Side-chain changes in an antibody against an Ancylostoma ankyrin repeat protein

The starting design was an antibody Fv, with a heavy chain (HC) and a light chain (LC), modelled against an ankyrin repeat protein from Ancylostoma. All structures and binding effects described here were computed, not measured.

Target sequence: MVDQQDNNQETPMHLVCHNGYMEAVSLLHEFGARLDILDEEERVSLHRAASEGQTAVVRQLVKWDKRLMVHKDEHGNTPLHLAAEYGKGLCYE

Starting design: VH: EVQLQQSGAELVRAGSSVKMSCKASGYTSDKFYMNWVKQRPGQGLEWIGYIFPKSGNTKYNEKFKGKTTLTVDKSSSTAYMQLRSLTSEDSAVYFCAREEIINLLYAMVYWGQGTTLTVSS VL: DIQMTQTTSSLSASLGDRVTISCRASQDIIEALNWYQQKPDGTVKLLIYYADYLLSGVPSRFSGSGSGTDYSLTISNLEQEDIATYFCQQFVSDPYTFGGGTKLEIK

Backbone model:
């Protein structure tokens, strides 16, 4: 299943976004992988990409669905907040 | 589906504190924020803050930091808001509002009926 | 803080009319905007979320539109039950902020 969640409620898209595997991100999206599934920390795949400074993935996810930028995890942090925290203050700009 | 029942009207003296409640009933996910909103007579709505019941994490409008404490009792599905050092400016109707994160679109879908607070001098 | 402005504070219309209520943000809010209805008895309900999504159970005569800084709520075929005050609210950043409200009355 393209969106099957593991024990931490992470999908394949969460994992490839975390690791910055752009080709896999694009392939999973082509096969209908959702961008709005929440993991155990209330994070979407964009949070994972942002927290790891995966700039290319962040840019692509936002291009597909900019509404992901406003989602808050369980601590109230948006993907942009996490990108700034990682030290990538211009991850999106 | 979800219903929010708020505690009754309060008449209190300036300088005191008050704690009001918001009890949830009905089936719901655990992925939501409980917000509190202030409305003074004849005026608009002002966001106070929210609590994420699953973790207990809170965020406050800076205007209400120091004035307000948000808590939750998960066993009774009840959220609480305490207001301290009351003045006449605190006289208002206070709403709890459950913010659902369904489809990643944050919206206050369920509202309590409001608790009227009157602060006498 | 993001300022939300509803320039029209009060609006009168006839049954069956189409009315449009405007809301402007002080900066781009990327469609992160909700519309709420407050009835005269104080009851508040969500109508529209994320600028143009209609909440299940809300009559289809309500619709939302807009982008960037300019948003609107449209009520077609106005009914008596639509007597209420309408508030926009942004959720792009803390603190959440509301417009000042637009009170709708039926002539």

Numbering is sequential along each chain, and residues without an HC or LC label belong to the target. The HC sat mainly over the target's loops, reaching E42 and the stretch from H71 to G76. The LC met the helix bearing K66, R67 and V70.

The first step, HC F52->Y, gave a form predicted to grip the target more tightly. In CDR-H2, the phenylalanine had rested against E74. Tyrosine kept that contact and also reached E42, its hydroxyl probably helping by donating a hydrogen bond to the carboxylate. The change was kept.

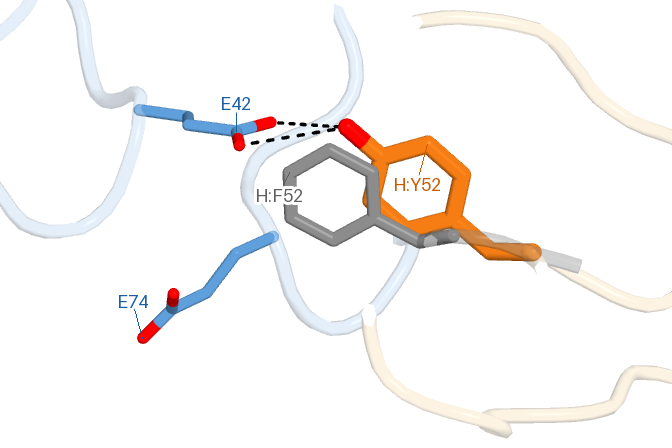
HC F52->Y beside E42 and E74, with the old side chain gray, the new one orange and target residues blue. The close-ups each come from a single predicted structure, whose polar contacts are dashed; the text goes by what most predictions agree on, which may be fewer bonds.

For predicted binding, HC Y52->F + HC S55->N + HC I101->M + LC D94->Y was beneficial. The bond from HC 52 to E42 went, but HC N55 hydrogen-bonded to the E74 backbone and HC M101 reached H71. LC Y94 lay against H81, which the aspartate had only grazed, and bonded to the G76 backbone. The added reach may have outweighed the loss, and all four changes were carried forward.

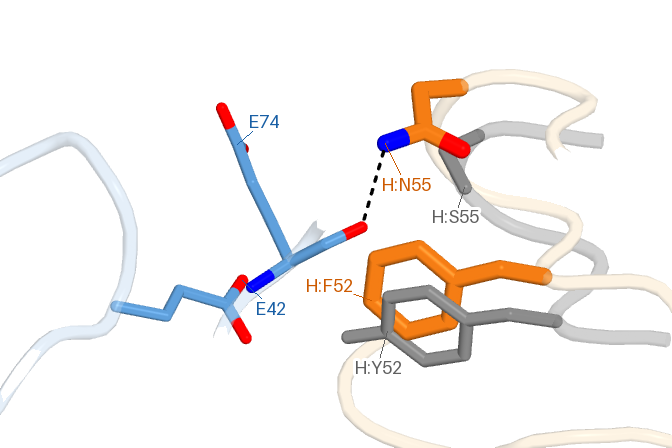
HC Y52->F + HC S55->N, with target E42 and E74.

When HC Y33->K + HC L104->I + HC L105->M + LC Y53->W was introduced into the best design so far, predicted binding declined sharply. HC Y33 had bonded to the backbone of D73 and G76, the CDR-H3 leucines had covered D36, L38, H71 and R67, and LC Y53 had bonded to R67. The variant could not be placed reliably, leaving the cause unclear.

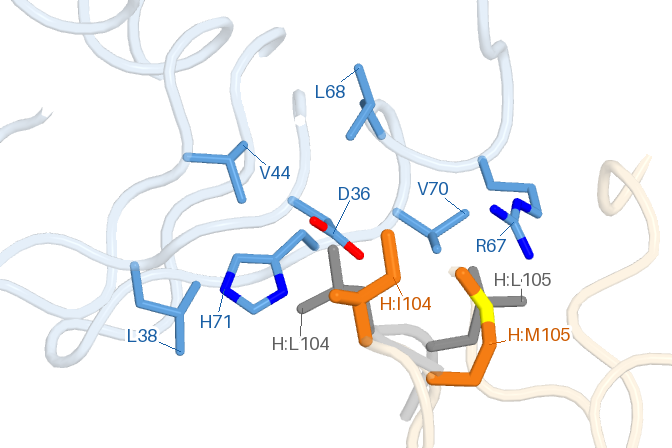
HC L104->I + HC L105->M, with target residues including L38, R67 and H71.

The HC E99->S + HC L104->F + HC Y106->R + LC Y94->F form was predicted to hold the target far less tightly. Its position on the target was also uncertain. Removing the HC E99 salt bridge to K72 while putting arginine at neighbouring HC 106 may have made the site too positive for that lysine.

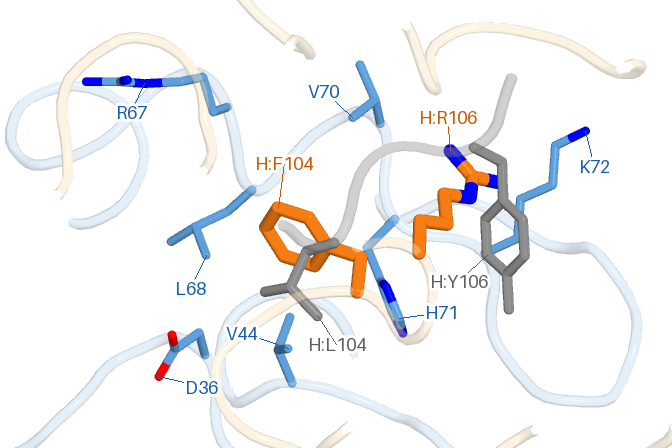
HC L104->F + HC Y106->R, with target residues including D36, H71 and K72.

As far as computed binding went, HC Y33->F + HC F52->Y was highly beneficial. In CDR-H1, HC F33 gave up the tyrosine's backbone hydrogen bonds but kept its ring against K72 and G76, while HC Y52 regained the bond to E42. The hydroxyl at HC 33 thus seemed dispensable, although the gain could not be divided between the changes. Both were kept.

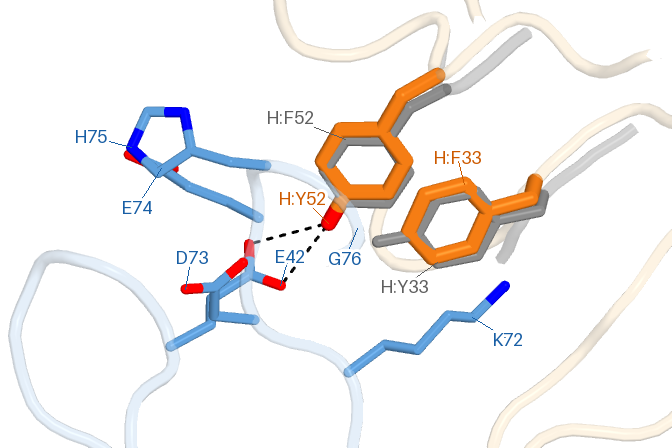
HC Y33->F + HC F52->Y, with target E42 and K72 through G76.

With HC Y52->F + HC E99->Y, modelled binding fell steeply. The E42 hydrogen bond disappeared, and HC Y99 touched K72 without offering the glutamate's opposite charge. HC L104 also lost D36 and H71, suggesting that CDR-H3 had shifted.

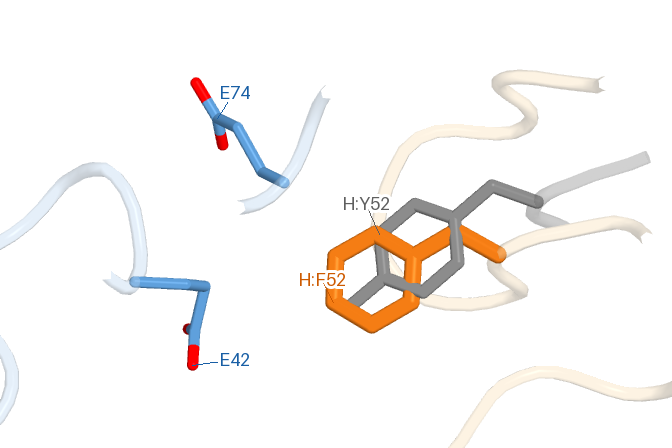
HC Y52->F, with target E42 and E74.

The HC Y52->F + LC Y53->S form had a weaker predicted grip. HC 52 again lost its bond to E42, and the short serine in CDR-L2 could not replace the tyrosine's bond and contact with R67. Either loss could have mattered.

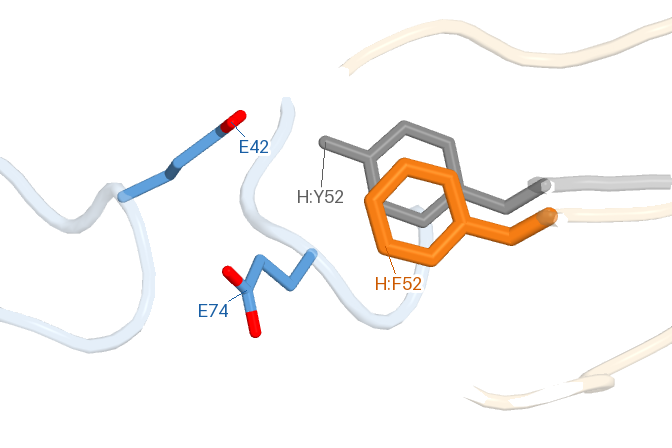
HC Y52->F beside target E42 and E74.

HC L104->V + LC Y94->F was strongly detrimental to predicted binding. The shorter valine only skimmed the patch where leucine had met D36, L38 and H71. Without its hydroxyl, LC 94 lost the G76 bond and left H81. Both sites appeared to have loosened.

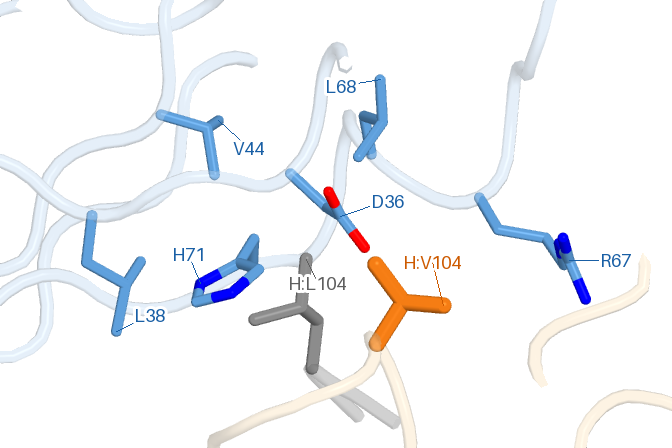
HC L104->V, with target residues including D36, L38 and H71.

When HC Y52->G was introduced, computed binding declined. Glycine had no side chain to reach E42 or E74, and nearby HC N55 lost its bond to the E74 backbone. The ring may therefore have helped to seat its loop.

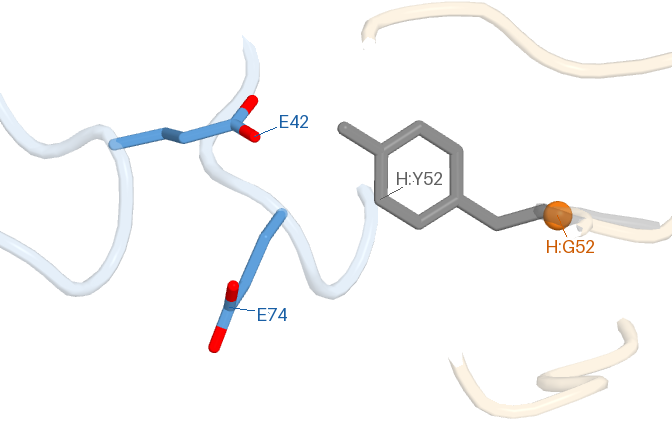
HC Y52->G, with target E42 and E74.

The HC L104->F form was expected to grip less tightly. Phenylalanine kept the D36 contact and the backbone bond to H71, but lay against R67 and L68 in place of L38 and H71. The bulky, flat ring seemed to fit this patch less well than leucine.

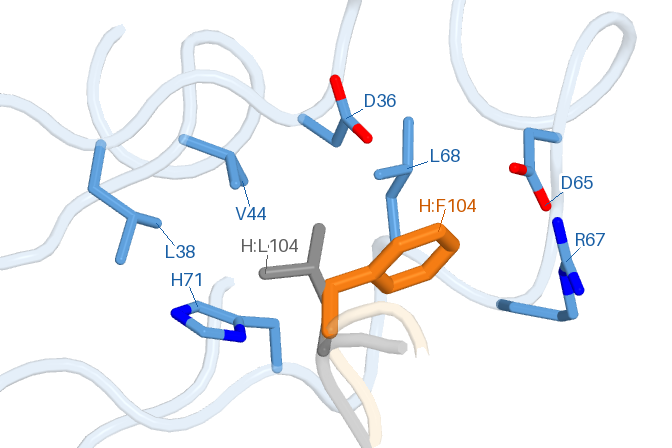
HC L104->F, with target residues including D36, L38, R67, L68 and H71.

In the predictions, HC L105->R was very detrimental. Leucine had rested against R67, whose long side chain offers a hydrocarbon surface. The new arginine put a positive charge close to it, and the two probably repelled each other.

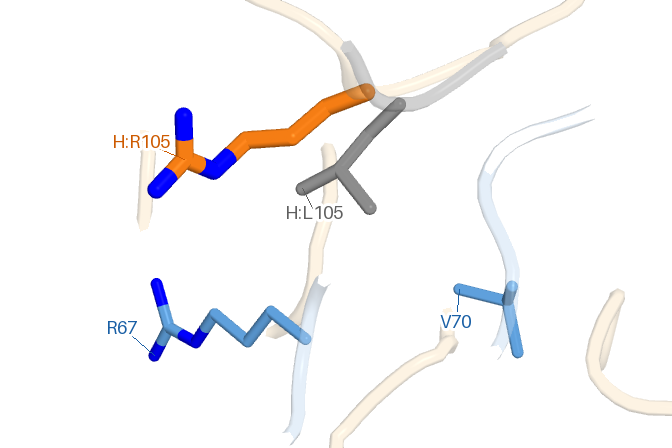
HC L105->R, with target R67 and V70.

Adding HC Y106->W + LC Y50->E made modelled binding decline sharply. Tryptophan kept the K72 contact and added H71, while glutamate formed a salt bridge with R67 but lost the tyrosine's contact with V70. HC K54 also switched from E42 to E74. These plausible-looking exchanges did not clearly explain so large a drop.

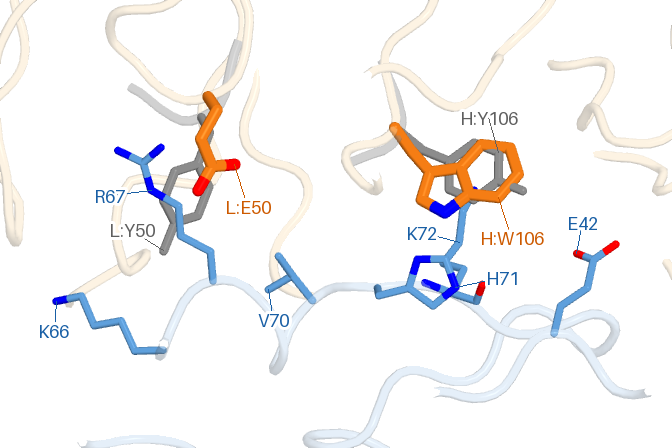
HC Y106->W + LC Y50->E, with target residues including R67, V70, H71 and K72.

The HC F33->L form was predicted to grip far less tightly. Leucine still touched K72 but no longer covered G76. Glycine leaves its backbone exposed, and a flat ring probably lay against it better than a branched side chain could.

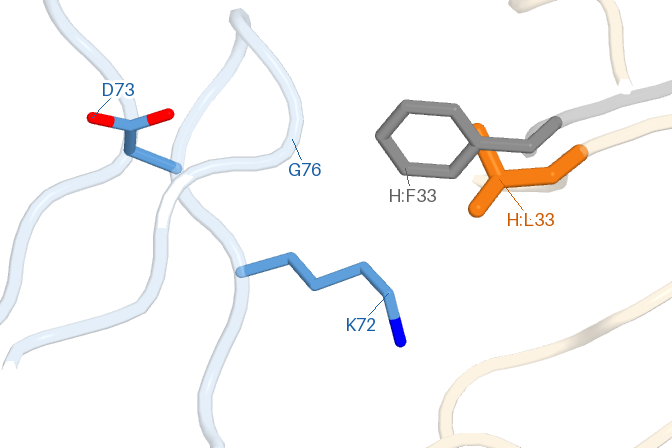
HC F33->L, with target K72, D73 and G76.

For computed binding, HC E99->P was severely detrimental. No dependable placement emerged. Proline removed the charge that had paired with K72 and may also have distorted the base of CDR-H3.

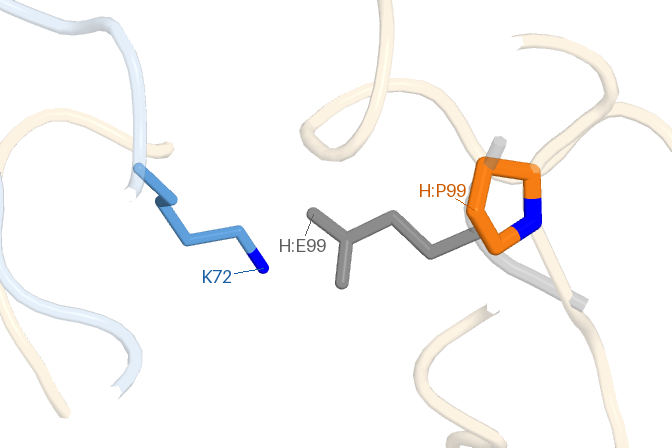
HC E99->P laid onto the earlier design's pose, with target K72.

When HC F33->L + HC Y52->E + LC F91->R + LC S93->D was introduced, predicted binding dropped steeply. The arrangement of the complex was uncertain, so any explanation was tentative. Besides losing the HC 33 ring, the variant carried an acid where HC Y52 had met acidic E42 and E74, and a charge where LC F91 had met nonpolar V70.

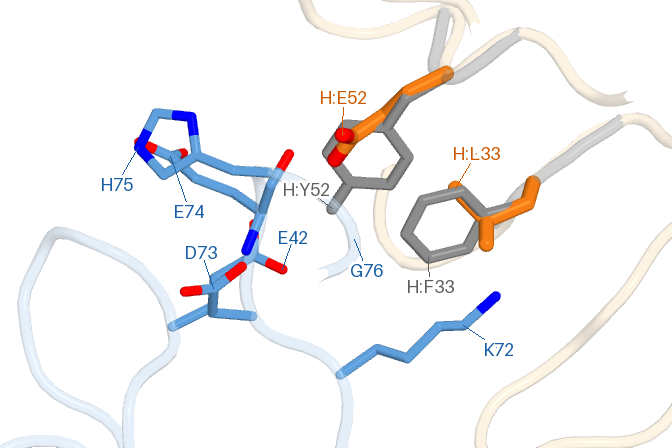
HC F33->L + HC Y52->E laid onto the earlier design's pose, with target E42 and K72 through G76.

The HC P53->V + LC E31->Y + LC F91->Y + LC Y96->E form had a looser modelled grip. HC 53 stayed off the target, and LC 91 stayed against V70. LC E96 turned a hydrogen bond to K72 into a salt bridge, but LC Y31 gave up the salt bridge to K66, and LC Y53 lost R67. The losses may have outweighed the new charge pair.

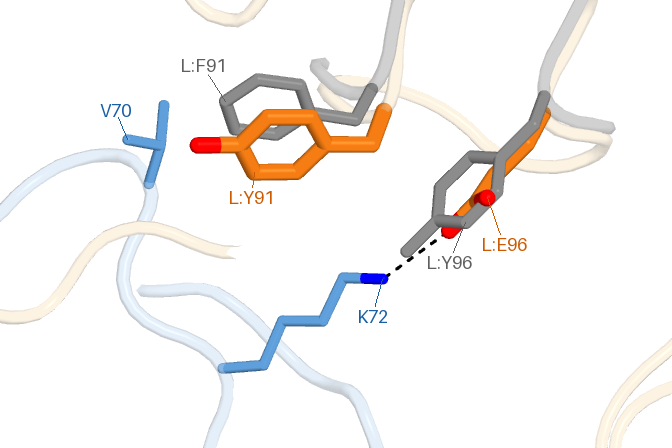
LC F91->Y + LC Y96->E, with target V70 and K72.

As for predicted binding, HC Y106->D + LC Y50->T was highly detrimental. Despite its complementary charge, the short aspartate hardly reached K72, and threonine kept R67 but lost V70. Both changes removed a ring, probably leaving the target less well covered.

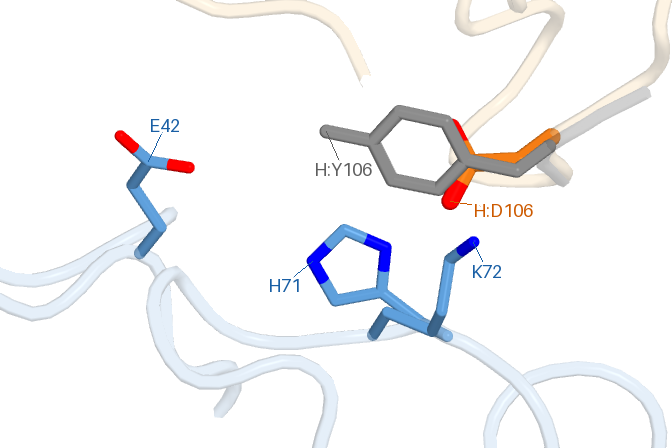
HC Y106->D, with target E42, H71 and K72.

With HC Y106->Q, computed binding declined sharply. Glutamine hydrogen-bonded to the backbone of V70 and K72, but the ring's contact with K72 was gone, and HC F33, HC N55 and HC L104 each lost an interaction. The new polar bonds apparently could not replace the tyrosine's fit.

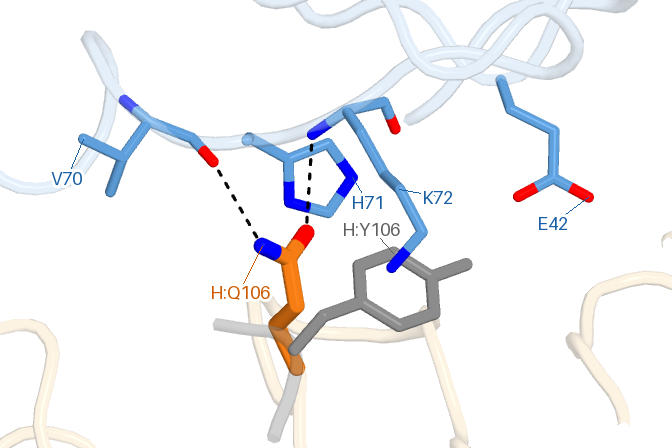
HC Y106->Q, with target E42, V70, H71 and K72.

The best design overall came from the fifth step and differed from the start by HC Y33->F + HC F52->Y + HC S55->N + HC I101->M + LC D94->Y. It was predicted to bind far better than the start, with a confidently modelled interface.

Final design: VH: EVQLQQSGAELVRAGSSVKMSCKASGYTSDKFFMNWVKQRPGQGLEWIGYIYPKNGNTKYNEKFKGKTTLTVDKSSSTAYMQLRSLTSEDSAVYFCAREEMINLLYAMVYWGQGTTLTVSS VL: DIQMTQTTSSLSASLGDRVTISCRASQDIIEALNWYQQKPDGTVKLLIYYADYLLSGVPSRFSGSGSGTDYSLTISNLEQEDIATYFCQQFVSYPYTFGGGTKLEIK

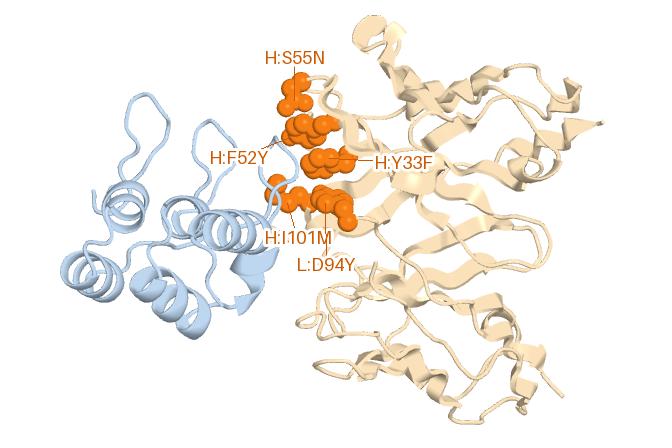
The whole final complex, with the target pale blue, the binder pale orange and side chains that differ from the start as orange spheres.

The predictions favored surrounding K72 with an acid at HC 99, phenylalanine at HC 33 and tyrosine at HC 106. They favored tyrosine at HC 52, facing E42 and E74, and leucine at both HC 104, against D36, L38 and H71, and HC 105, against R67. With less certainty, since these were changed only in combinations, they favored HC N55 by E74, HC M101 by H71, LC E31 by K66, LC Y94 by G76 and H81, and rings at LC 50, 53 and 91 along R67 and V70. They argued against placing a positive charge beside R67, removing the acid beside K72, resizing HC L104, or trading a well-seated ring for a smaller side chain, even one offering new polar bonds.